Antibody variants against a bacterial lipoprotein

One asparagine stood out on our target, a bacterial lipoprotein: it sat in a loop where the antibody's heavy and light chains both reached it. Around it lay aromatic side chains, a helix, and a loop carrying an aspartate beside an arginine.

The target sequence was: MGSSAGNMPPTVKVAGGTLTDPQGLTLYTFDRDTAGKSACNGGCATNWPPLMAAPGTSAMGDYSVITRDDGAKQWAYRGKPLYRFSKDAKPGERTGDNFNNAWHAATP

The starting antibody Fv was: VH: QVQLVESGGGVVQPGRSLRLSCAASGFTFSDDSMHWVRQAPGKGLEWVAVIVGGGGRTYSVDSVKGRFTISRDNSKNTLFLQMNSLRAEDTAVYYCAKELFGYYGNNYMDVWGQGTTVTVSS VL: QSVLTQPPSVSAAPGQKVTISCSGSSSISELYFFSWYQQLPGTAPKLLIYDDNKRPSGIPDRFSGSKSGTSTTLGITGLQTGDEADYYCGTFDNSLKAVVFGGGTKLTVL

Backbone model:
């Protein structure tokens, strides 16, 4: 599976109608986040690991880079920070979708 | 100190409407998801609706969809429940509740109001 | 039938220990976390346990929670007469897109 989007980070792919990491693990957005700011820190981030961006990484198309409370860099899609879900075990799993009505699989 | 105070309950006939209010203080209201939970006389707790913090998405239990609308006015720190087409089975104490932002981003209700009573009878 | 099933009542003497069970139906995913609420007579519910086994500030450690699959158990040790209340488990049901509560368990301290 390869990316066909010209302005996608190399760490983001599309599979099965959702955004995924390079291994095919589903990416999610969190409804309590605001534009450019993650509300999911500390232990929340253990369960919902941020999609990290390397320091110095530039925005690409609809993707931007935010700075987390601890200084680490995280990818955002259309202003919404992106995460994985620690309990997804295999590519294609979406066990975090609609989790507590606040977490949603990210769609292109 | 976090406080939630419900108002707007009363006795109404079936088919009528009521609007419940919940005045909030002691926290940053706009950041937190807010819930309505009801308890019929002698019965257990039933979740009714949530309005999610930040993004403002709403969800409700199937039995009230199309009849009840949860909303908030962040400038007045007030949560609302508009209840239309009321039925006898909607008779309950209605609590508003503040969601605790949990370690894993979960739906826990850590502060509850004392409730307001809605009675729907002919 | 109820998505979360609790016994309707339990009882024990002061100083003793009790457990209250809460069993999830097939619609409950083991990925979701349980909460427990205490409702003293004539009052609003109070959060007792969150994230399966964590206590909010001010809840004594004689209250405990545990999870096995889609079931949870509330444990109370050193029972006091002030513990007489209704206890509700809660979780999220993704098929209903709703928070769900158990039917409640009345604890009597004799």
């Amino acid at each position: 599976m390869g990316s066909s989007a010209g302005n996608m980070p190399p760490t983001v792919k599309v599979a099965g109608g959702t955004l995924t990491d390079p291994q095919g693990l589903t990416l999610y957005t969190f409804d309590r986040d605001t534009a450019g700011k993650s509300a999911c820190n500390g232990g929340c981030a253990t369960n919902w690991p941020p999609l990290m961006a390397a320091p110095g990484t530039s925005a690409m198309g609809d993707y931007s880079v935010i700075t987390r409370d601890d200084g680490a860099k995280q990818w955002a899609y259309r202003g919404k920070p992106l995460y994985r879900f620690s309990k997804d075990a295999k590519p294609g799993e979406r066990t975090g979708d609609n989790f507590n009505n606040a977490w949603h699989a990210a769609t292109p | 100190q976090v406080q939630l105070v419900e108002s707007g309950g009363g006795v109404v006939q079936p088919g009528r409407s009521l609007r419940l209010s919940c005045a909030a203080s002691g926290f940053t209201f706009s950041d937190d998801s807010m819930h309505w939970v009801r308890q019929a006389p002698g019965k257990g707790l039933e979740w009714v609706a949530v309005i999610v913090g930040g993004g403002g998405r709403t969800y409700s239990v199937d039995s009230v969809k199309g009849r009840f609308t949860i909303s908030r006015d962040n400038s007045k720190n007030t949560l609302f429940l508009q209840m239309n087409s009321l039925r006898a089975e909607d008779t309950a104490v209605y609590y508003c509740a503040k969601e605790l932002f949990g370690y894993y981003g979960n739906n826990y209700m850590d502060v509850w109001g004392q409730g307001t009573t809605v009675t729907v009878s002919s | 039938q109820s998505v979360l099933t609790q016994p309707p009542s339990v009882s024990a003497a002061p100083g003793q220990k009790v457990t209250i069970s809460c069993s999830g139906s097939s619609s409950i995913s083991e990925l979701y976390f349980f909460s427990w609420y205490q409702q003293l007579p004539g009052t609003a519910p109070k959060l007792l346990i969150y994230d399966d086994n964590k206590r909010p500030s001010g809840i004594p450690d004689r209250f405990s929670g545990s999870k096995s699959g889609t079931s949870t158990t509330l444990g109370i040790t050193g029972l006091q007469t002030g513990d007489e209340a209704d206890y509700y488990c809660g979780t999220f049901d993704n098929s209903l897109k709703a928070v769900v509560f158990g039917g409640g368990t009345k604890l009597t301290v004799l």

Structures and outcomes alike were computed rather than measured, with each mutation judged by how a model rated the predicted interface. Numbering runs sequentially along each chain.

That asparagine, target Asn100, initially met heavy Gly105, Asn106 and Asn107 and light Phe92. Target Asp31 and Arg32 formed salt bridges with heavy Arg57 and Asp32, respectively. Each design was made from the best design so far and compared with it.

1. We begin with light F33N in CDR-L1, where the phenylalanine only grazed target Asn47. Predicted affinity rose, and the mutation was carried forward. The asparagine made no steady target contact, but light Leu31 gained packing against target Phe85, and light Asn94 hydrogen-bonded to the backbone of target Asp97. Heavy-chain contacts with target Cys44, Trp48 and Phe99 were lost. Any benefit was probably indirect, with the smaller side chain letting nearby loops settle differently.

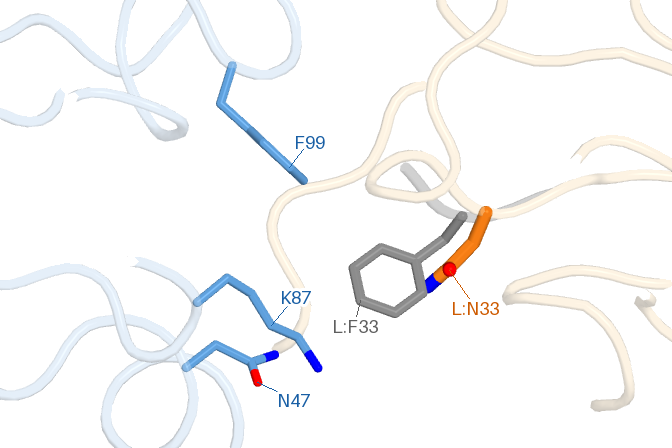
Light F33N near target Asn47, Lys87 and Phe99, with the old side chain gray, the new one orange and target residues blue. Throughout, dashed lines are the polar contacts of just the one model drawn; the description keeps to bonds found in a majority of the models.

2. Next came heavy V52W + light F92Y. The CDR-H2 valine had rested against target Asp31, and the CDR-L3 phenylalanine against target Asn100 and Asn101. The pair was computed to be strongly unfavorable, and the antibody could not be placed reliably. Both side chains grew, so crowding was plausible, though neither could be singled out.

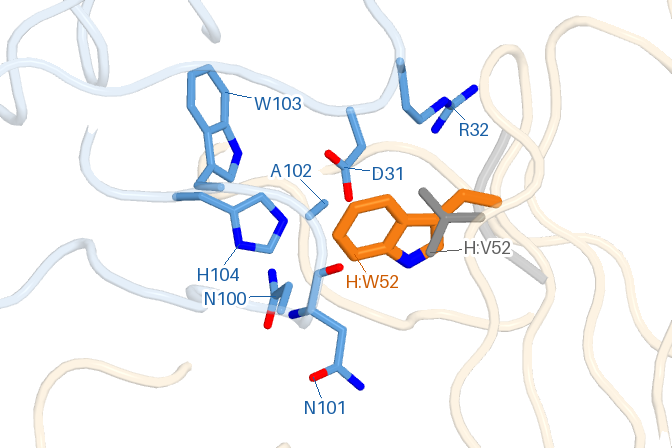
Heavy V52W, overlaid on the earlier pose, near target Asp31, Arg32 and His104.

3. Heavy S33T added a methyl group to a CDR-H1 serine that just brushed target Arg32. This design was predicted to bind worse. Threonine touched the arginine just as lightly, while the backbone hydrogen bond between heavy Gly55 and target Asp31 disappeared. The branched side chain may have nudged the neighboring loop.

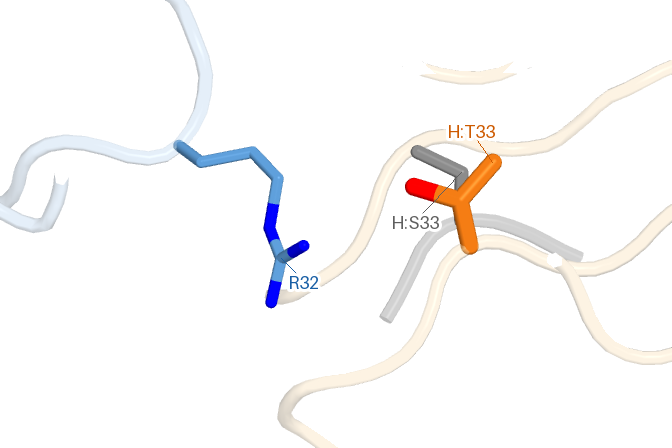
Heavy S33T beside target Arg32.

4. In CDR-H3, heavy N106G removed a side chain that by then had only a glancing contact with target Asn100. The mutation was predicted to be helpful and was kept. Glycine bonded to target Asn100 through its backbone, and heavy Phe101, Tyr103 and Tyr104 gained contacts with target Cys44, Asn47 and Phe85, respectively, although light Asn94 lost its bond to target Asp97. Glycine allows backbone angles that other residues resist, which may have let the loop fit more closely.

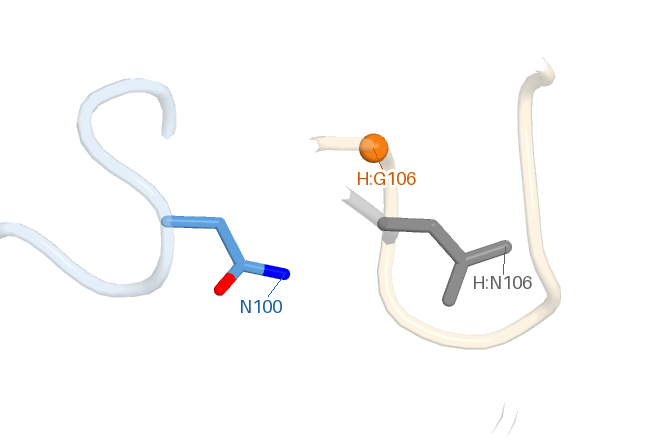
Heavy N106G beside target Asn100.

5. Heavy Y104L + light N94L put a leucine into each chain's third loop. The tyrosine had lain against target Asn47, Phe85 and Phe99, hydrogen-bonding to Asn47 and, through its backbone, to target Trp103. The asparagine had bonded to target Asn98. Predicted affinity fell sharply, and no trustworthy pose emerged. Losing the well-packed ring was a likely cause, but the light-chain mutation could have contributed.

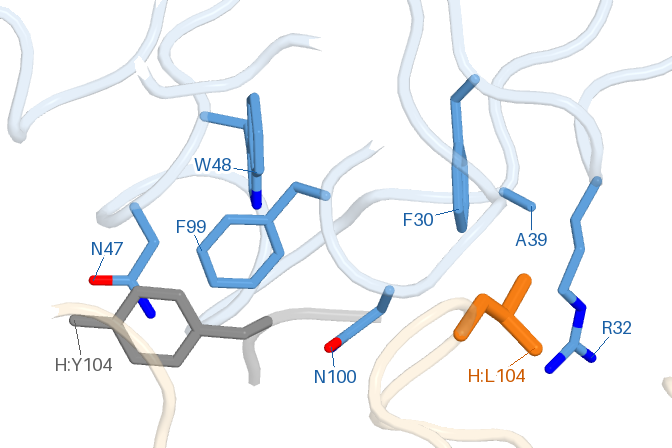
Heavy Y104L, overlaid on the earlier pose, near target Asn47, Trp48 and Phe99.

6. Heavy N107D put a charge on a CDR-H3 residue that nestled against target Asn100 and hydrogen-bonded to its side chain and backbone. The change was expected to hurt. Aspartate kept the packing but lost the hydrogen bonds. It has nearly the shape of asparagine but lacks the amide's hydrogen-bond donor, which probably explained the difference.

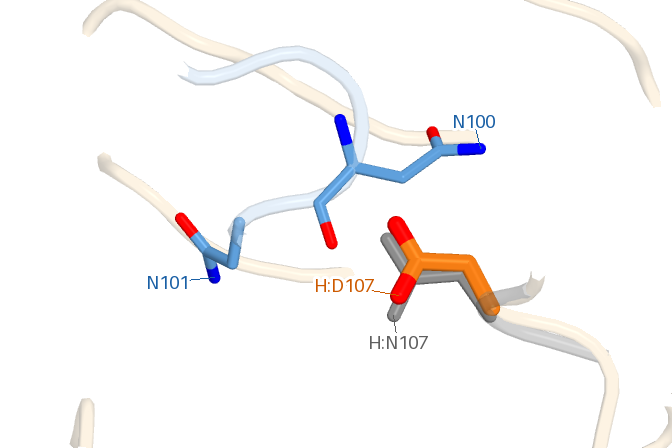
Heavy N107D with target Asn100 and Asn101.

7. In CDR-H2 came heavy R57Y + Y59F. The arginine had leaned on target Asp31 and His104, with a salt bridge to the former and a hydrogen bond to the latter. The tyrosine had bonded to target Asn98 and touched Asn101. The design was predicted to bind far worse, and its placement was uncertain. Removing the charge and the hydroxyl presumably cost polar contacts, though their shares could not be separated.

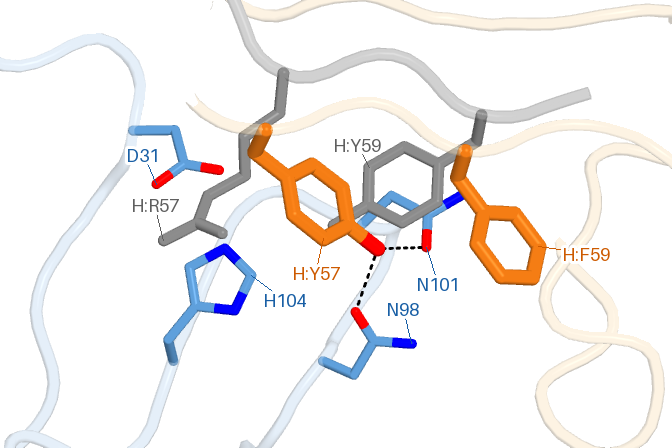
Heavy R57Y + Y59F with target Asp31, Asn98, Asn101 and His104.

8. Heavy Y103N + light F92N exchanged rings for small amides. The tyrosine had covered Gly43 in the target's helix, with a backbone bond to target Asn47, while the phenylalanine lay against target Asn100 and Asn101. Together they were predicted to be very harmful. Heavy Asn103 only skimmed target Cys44. Light Asn92 touched and hydrogen-bonded to target Asn100, but despite some gains elsewhere, heavy-chain backbone bonds to target Asp31 and Arg32 vanished. Losing either ring, or both, may have shifted the antibody.

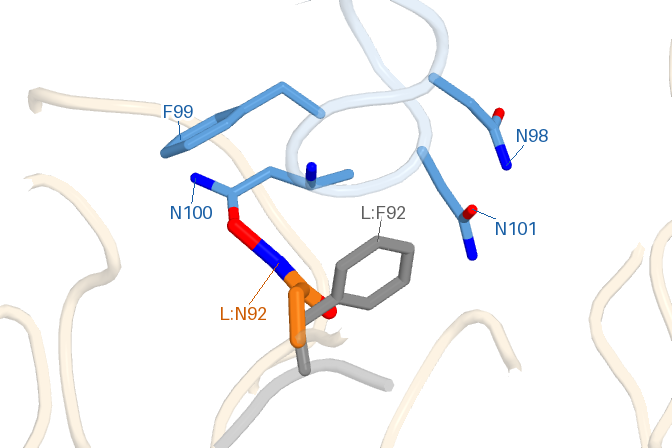
Light F92N with target Asn98, Phe99, Asn100 and Asn101.

9. With heavy Y104I + light N94K, isoleucine replaced the ring lying among target Asn47, Phe85 and Phe99, and lysine replaced the amide bonded to target Asn98. The combination was computed to be highly unfavorable. There was no dependable structure to inspect, so lost aromatic packing and a poorly placed charge both remained possible reasons.

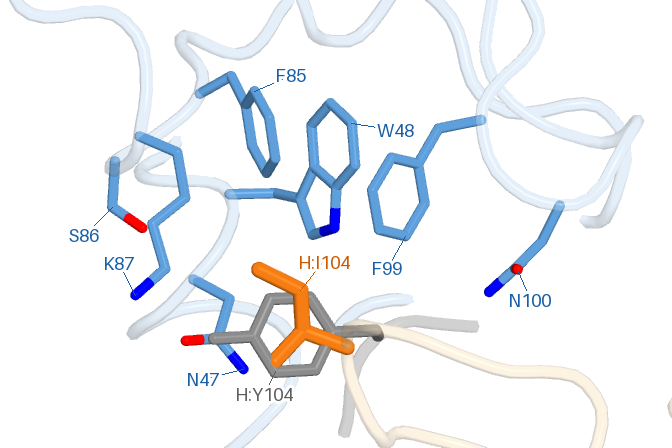
Heavy Y104I with target Asn47, Trp48, Phe85 and Phe99.

10. Now consider heavy G53S + light L31I. The CDR-H2 glycine had faint contact with target Asp31 and Arg32, and the CDR-L1 leucine sat against target Phe85, Lys87, Thr95 and Phe99. Predicted affinity was about unchanged, and neither mutation was kept. Serine remained peripheral, isoleucine held all those partners but Phe85, and heavy Gly55 lost its bond to target Asp31. The contacts did not explain why these losses cost so little.

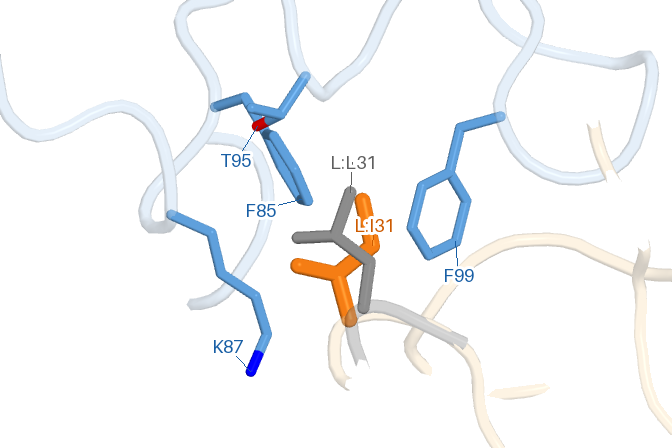
Light L31I among target Phe85, Lys87, Thr95 and Phe99.

11. Heavy G55S + F101L changed a CDR-H2 glycine bonded backbone to backbone with target Asp31, and a CDR-H3 ring touching target Phe30, Arg32 and Cys44. Predicted to bind better, this became the best design so far. Serine preserved the backbone bond and added packing and a side-chain hydrogen bond to target Asp31. Leucine still met target Phe30 and Arg32, though not Cys44, and heavy Tyr104 regained a backbone bond to target Trp48. The closer hold on the aspartate offered a plausible reason, but neither mutation was tried alone.

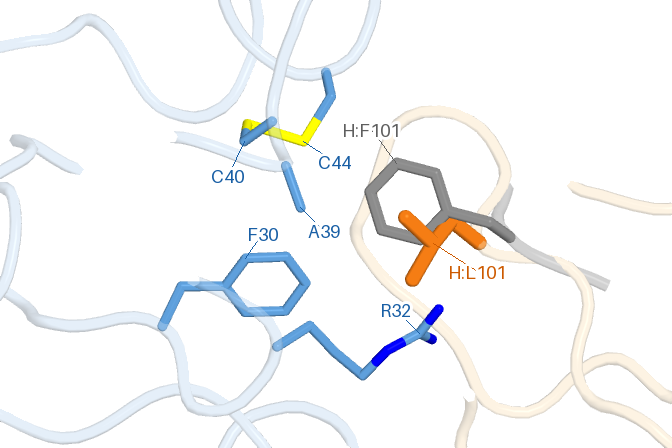
Heavy F101L with target Phe30, Arg32 and Cys44.

12. Heavy Y103P placed proline where tyrosine covered target Gly43 and made a backbone bond to target Asn47. Predicted affinity fell. Proline retained those contacts, but neighboring heavy Tyr104 lost its backbone bond to target Trp48. Proline's restricted geometry may have strained this part of CDR-H3.

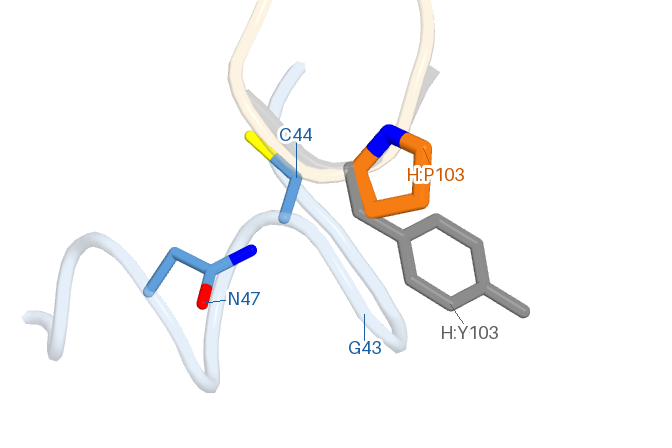
Heavy Y103P with target Gly43, Cys44 and Asn47.

13. Heavy R57L + G105V replaced the arginine that engaged target Asp31 and His104, along with a CDR-H3 glycine in slight contact with target Phe30, Asn100, Ala102 and Trp103. The pair was expected to hurt badly, and the model settled on no convincing arrangement. The missing salt bridge, new bulk at the glycine, or both could have been responsible.

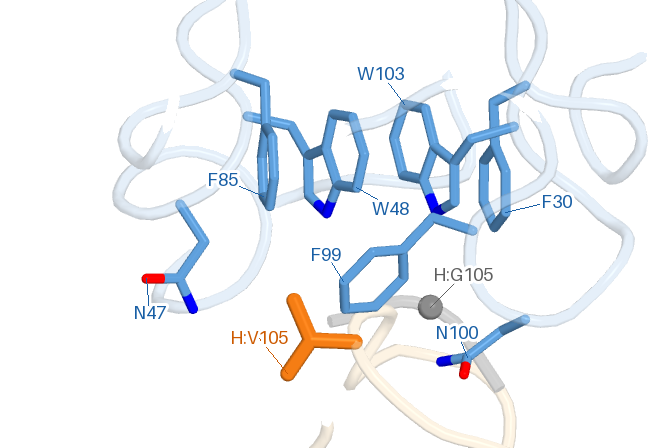
Heavy G105V, overlaid on the earlier pose, near target Phe30, Asn100 and Trp103.

14. Heavy Y104I was then made alone. The tyrosine had contacted target Asn47, Phe85 and Phe99, with a hydrogen bond to Asn47 and backbone bonds to target Trp48 and Trp103. Predicted affinity fell steeply, leaving no reliable pose. This mutation was therefore damaging even without a light-chain partner, perhaps because a short, branched side chain could not fill the space of a flat ring.

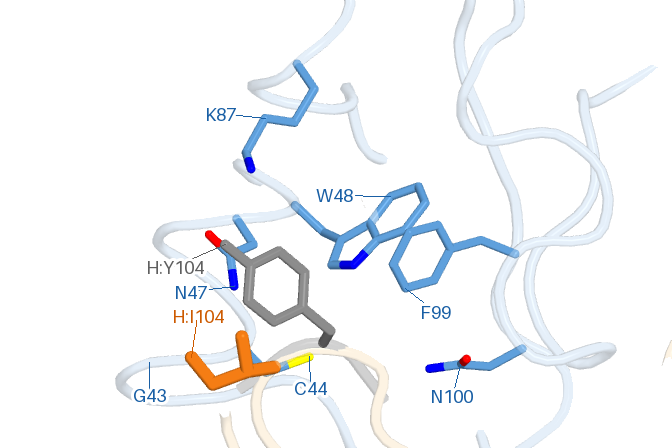
Heavy Y104I with target Gly43, Asn47, Trp48 and Phe99.

15. Heavy Y104F removed only the hydroxyl from that same tyrosine, set among target Asn47, Phe85 and Phe99. It was predicted to be harmless but offered no gain, so tyrosine stayed. Phenylalanine kept the backbone bonds and the packing against target Asn47 and Phe99, while giving up the Asn47 hydrogen bond and the Phe85 contact. The ring appeared to matter much more than its hydroxyl.

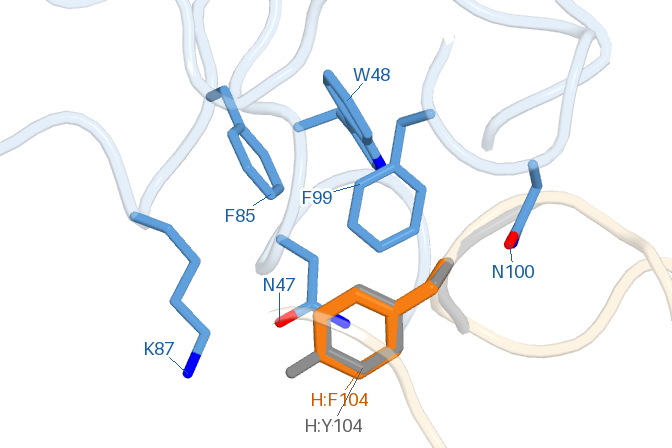
Heavy Y104F with target Asn47, Trp48, Phe85 and Phe99.

16. Heavy N107I substituted a hydrocarbon for the amide that hydrogen-bonded to the backbone and side chain of target Asn100. This design was predicted to bind much worse. Isoleucine still touched that residue but made no hydrogen bonds to it. Contacts around target Asp31 and Arg32 also rearranged, and heavy Asp32 lost its salt bridge. Taken with the aspartate variant, this suggested that the amide helped position the wider interface.

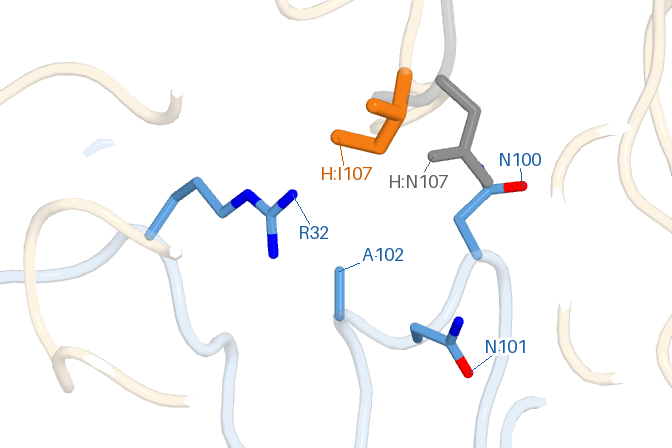
Heavy N107I with target Arg32, Asn100, Asn101 and Ala102.

17. Heavy G105L introduced a large side chain where glycine lightly met target Phe30, Asn100, Ala102 and Trp103. It was computed to be strongly unfavorable. Leucine lay against target Asn47 and Phe99 instead, heavy Tyr104 lost its hydrogen bond to target Asn47, and heavy Asp32 and Glu99 lost their salt bridges to target Arg32. There was apparently no room for leucine without displacing the antibody.

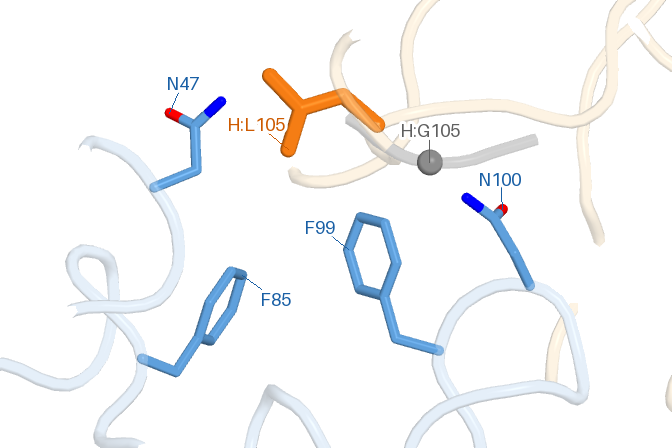
Heavy G105L, with the old binder overlaid on the new pose, near target Asn47, Phe85, Phe99 and Asn100.

18. Light F92S put a small polar residue in place of the ring spanning target Phe99, Asn100 and Asn101. The mutation was predicted to be very harmful. Serine touched target Asn100 and hydrogen-bonded to its backbone and side chain, yet heavy Asp31 and Asp32 lost their bonds to target Arg32. As in the design with asparagine here, new hydrogen bonds seemed a poor substitute for a broad aromatic surface.

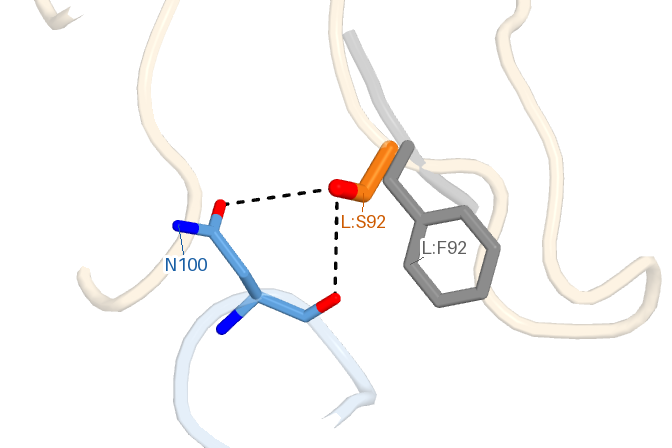
Light F92S, with the old binder overlaid on the new pose, beside target Asn100.

The best overall was design 11, carrying light F33N and heavy G55S + F101L + N106G. It was predicted to bind far better than the start, and its interface was modelled with confidence.

Its sequence was: VH: QVQLVESGGGVVQPGRSLRLSCAASGFTFSDDSMHWVRQAPGKGLEWVAVIVGGSGRTYSVDSVKGRFTISRDNSKNTLFLQMNSLRAEDTAVYYCAKELLGYYGGNYMDVWGQGTTVTVSS VL: QSVLTQPPSVSAAPGQKVTISCSGSSSISELYNFSWYQQLPGTAPKLLIYDDNKRPSGIPDRFSGSKSGTSTTLGITGLQTGDEADYYCGTFDNSLKAVVFGGGTKLTVL

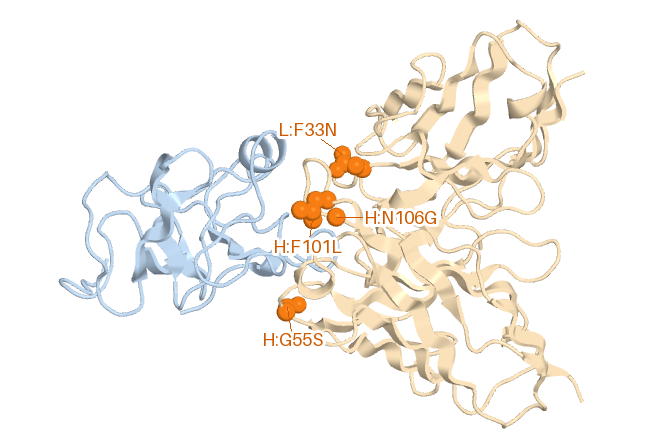
The whole final complex, with the target pale blue, the binder pale orange and side chains that differ from the start as orange spheres.

So what did this target want? At target Asn100, the predictions favored the hydrogen-bonding amide of heavy Asn107, the ring of light Phe92 and the flexible backbone of heavy Gly106. Among target Asn47, Phe85 and Phe99, they favored an aromatic residue at heavy 104, either tyrosine or phenylalanine, flanked by tyrosine at heavy 103 and glycine at heavy 105. Nearby, light Leu31 supplied nonpolar packing, and asparagine was preferred to phenylalanine at light 33.

At the target's charged loop, the best model offered opposite charges: heavy Arg57 for target Asp31, and heavy Asp32 and Glu99 for target Arg32, although none was mutated alone. Serine at heavy 55 and leucine at heavy 101 were favored as a pair.

The predictions argued against bulk at heavy 105, an aliphatic residue at heavy 104, an acid or hydrocarbon at heavy 107 and a small polar residue at light 92, as well as proline at heavy 103 and threonine at heavy 33. They favored keeping the charged loop and the asparagine loop engaged together, since a new contact at one site often came with losses at the other.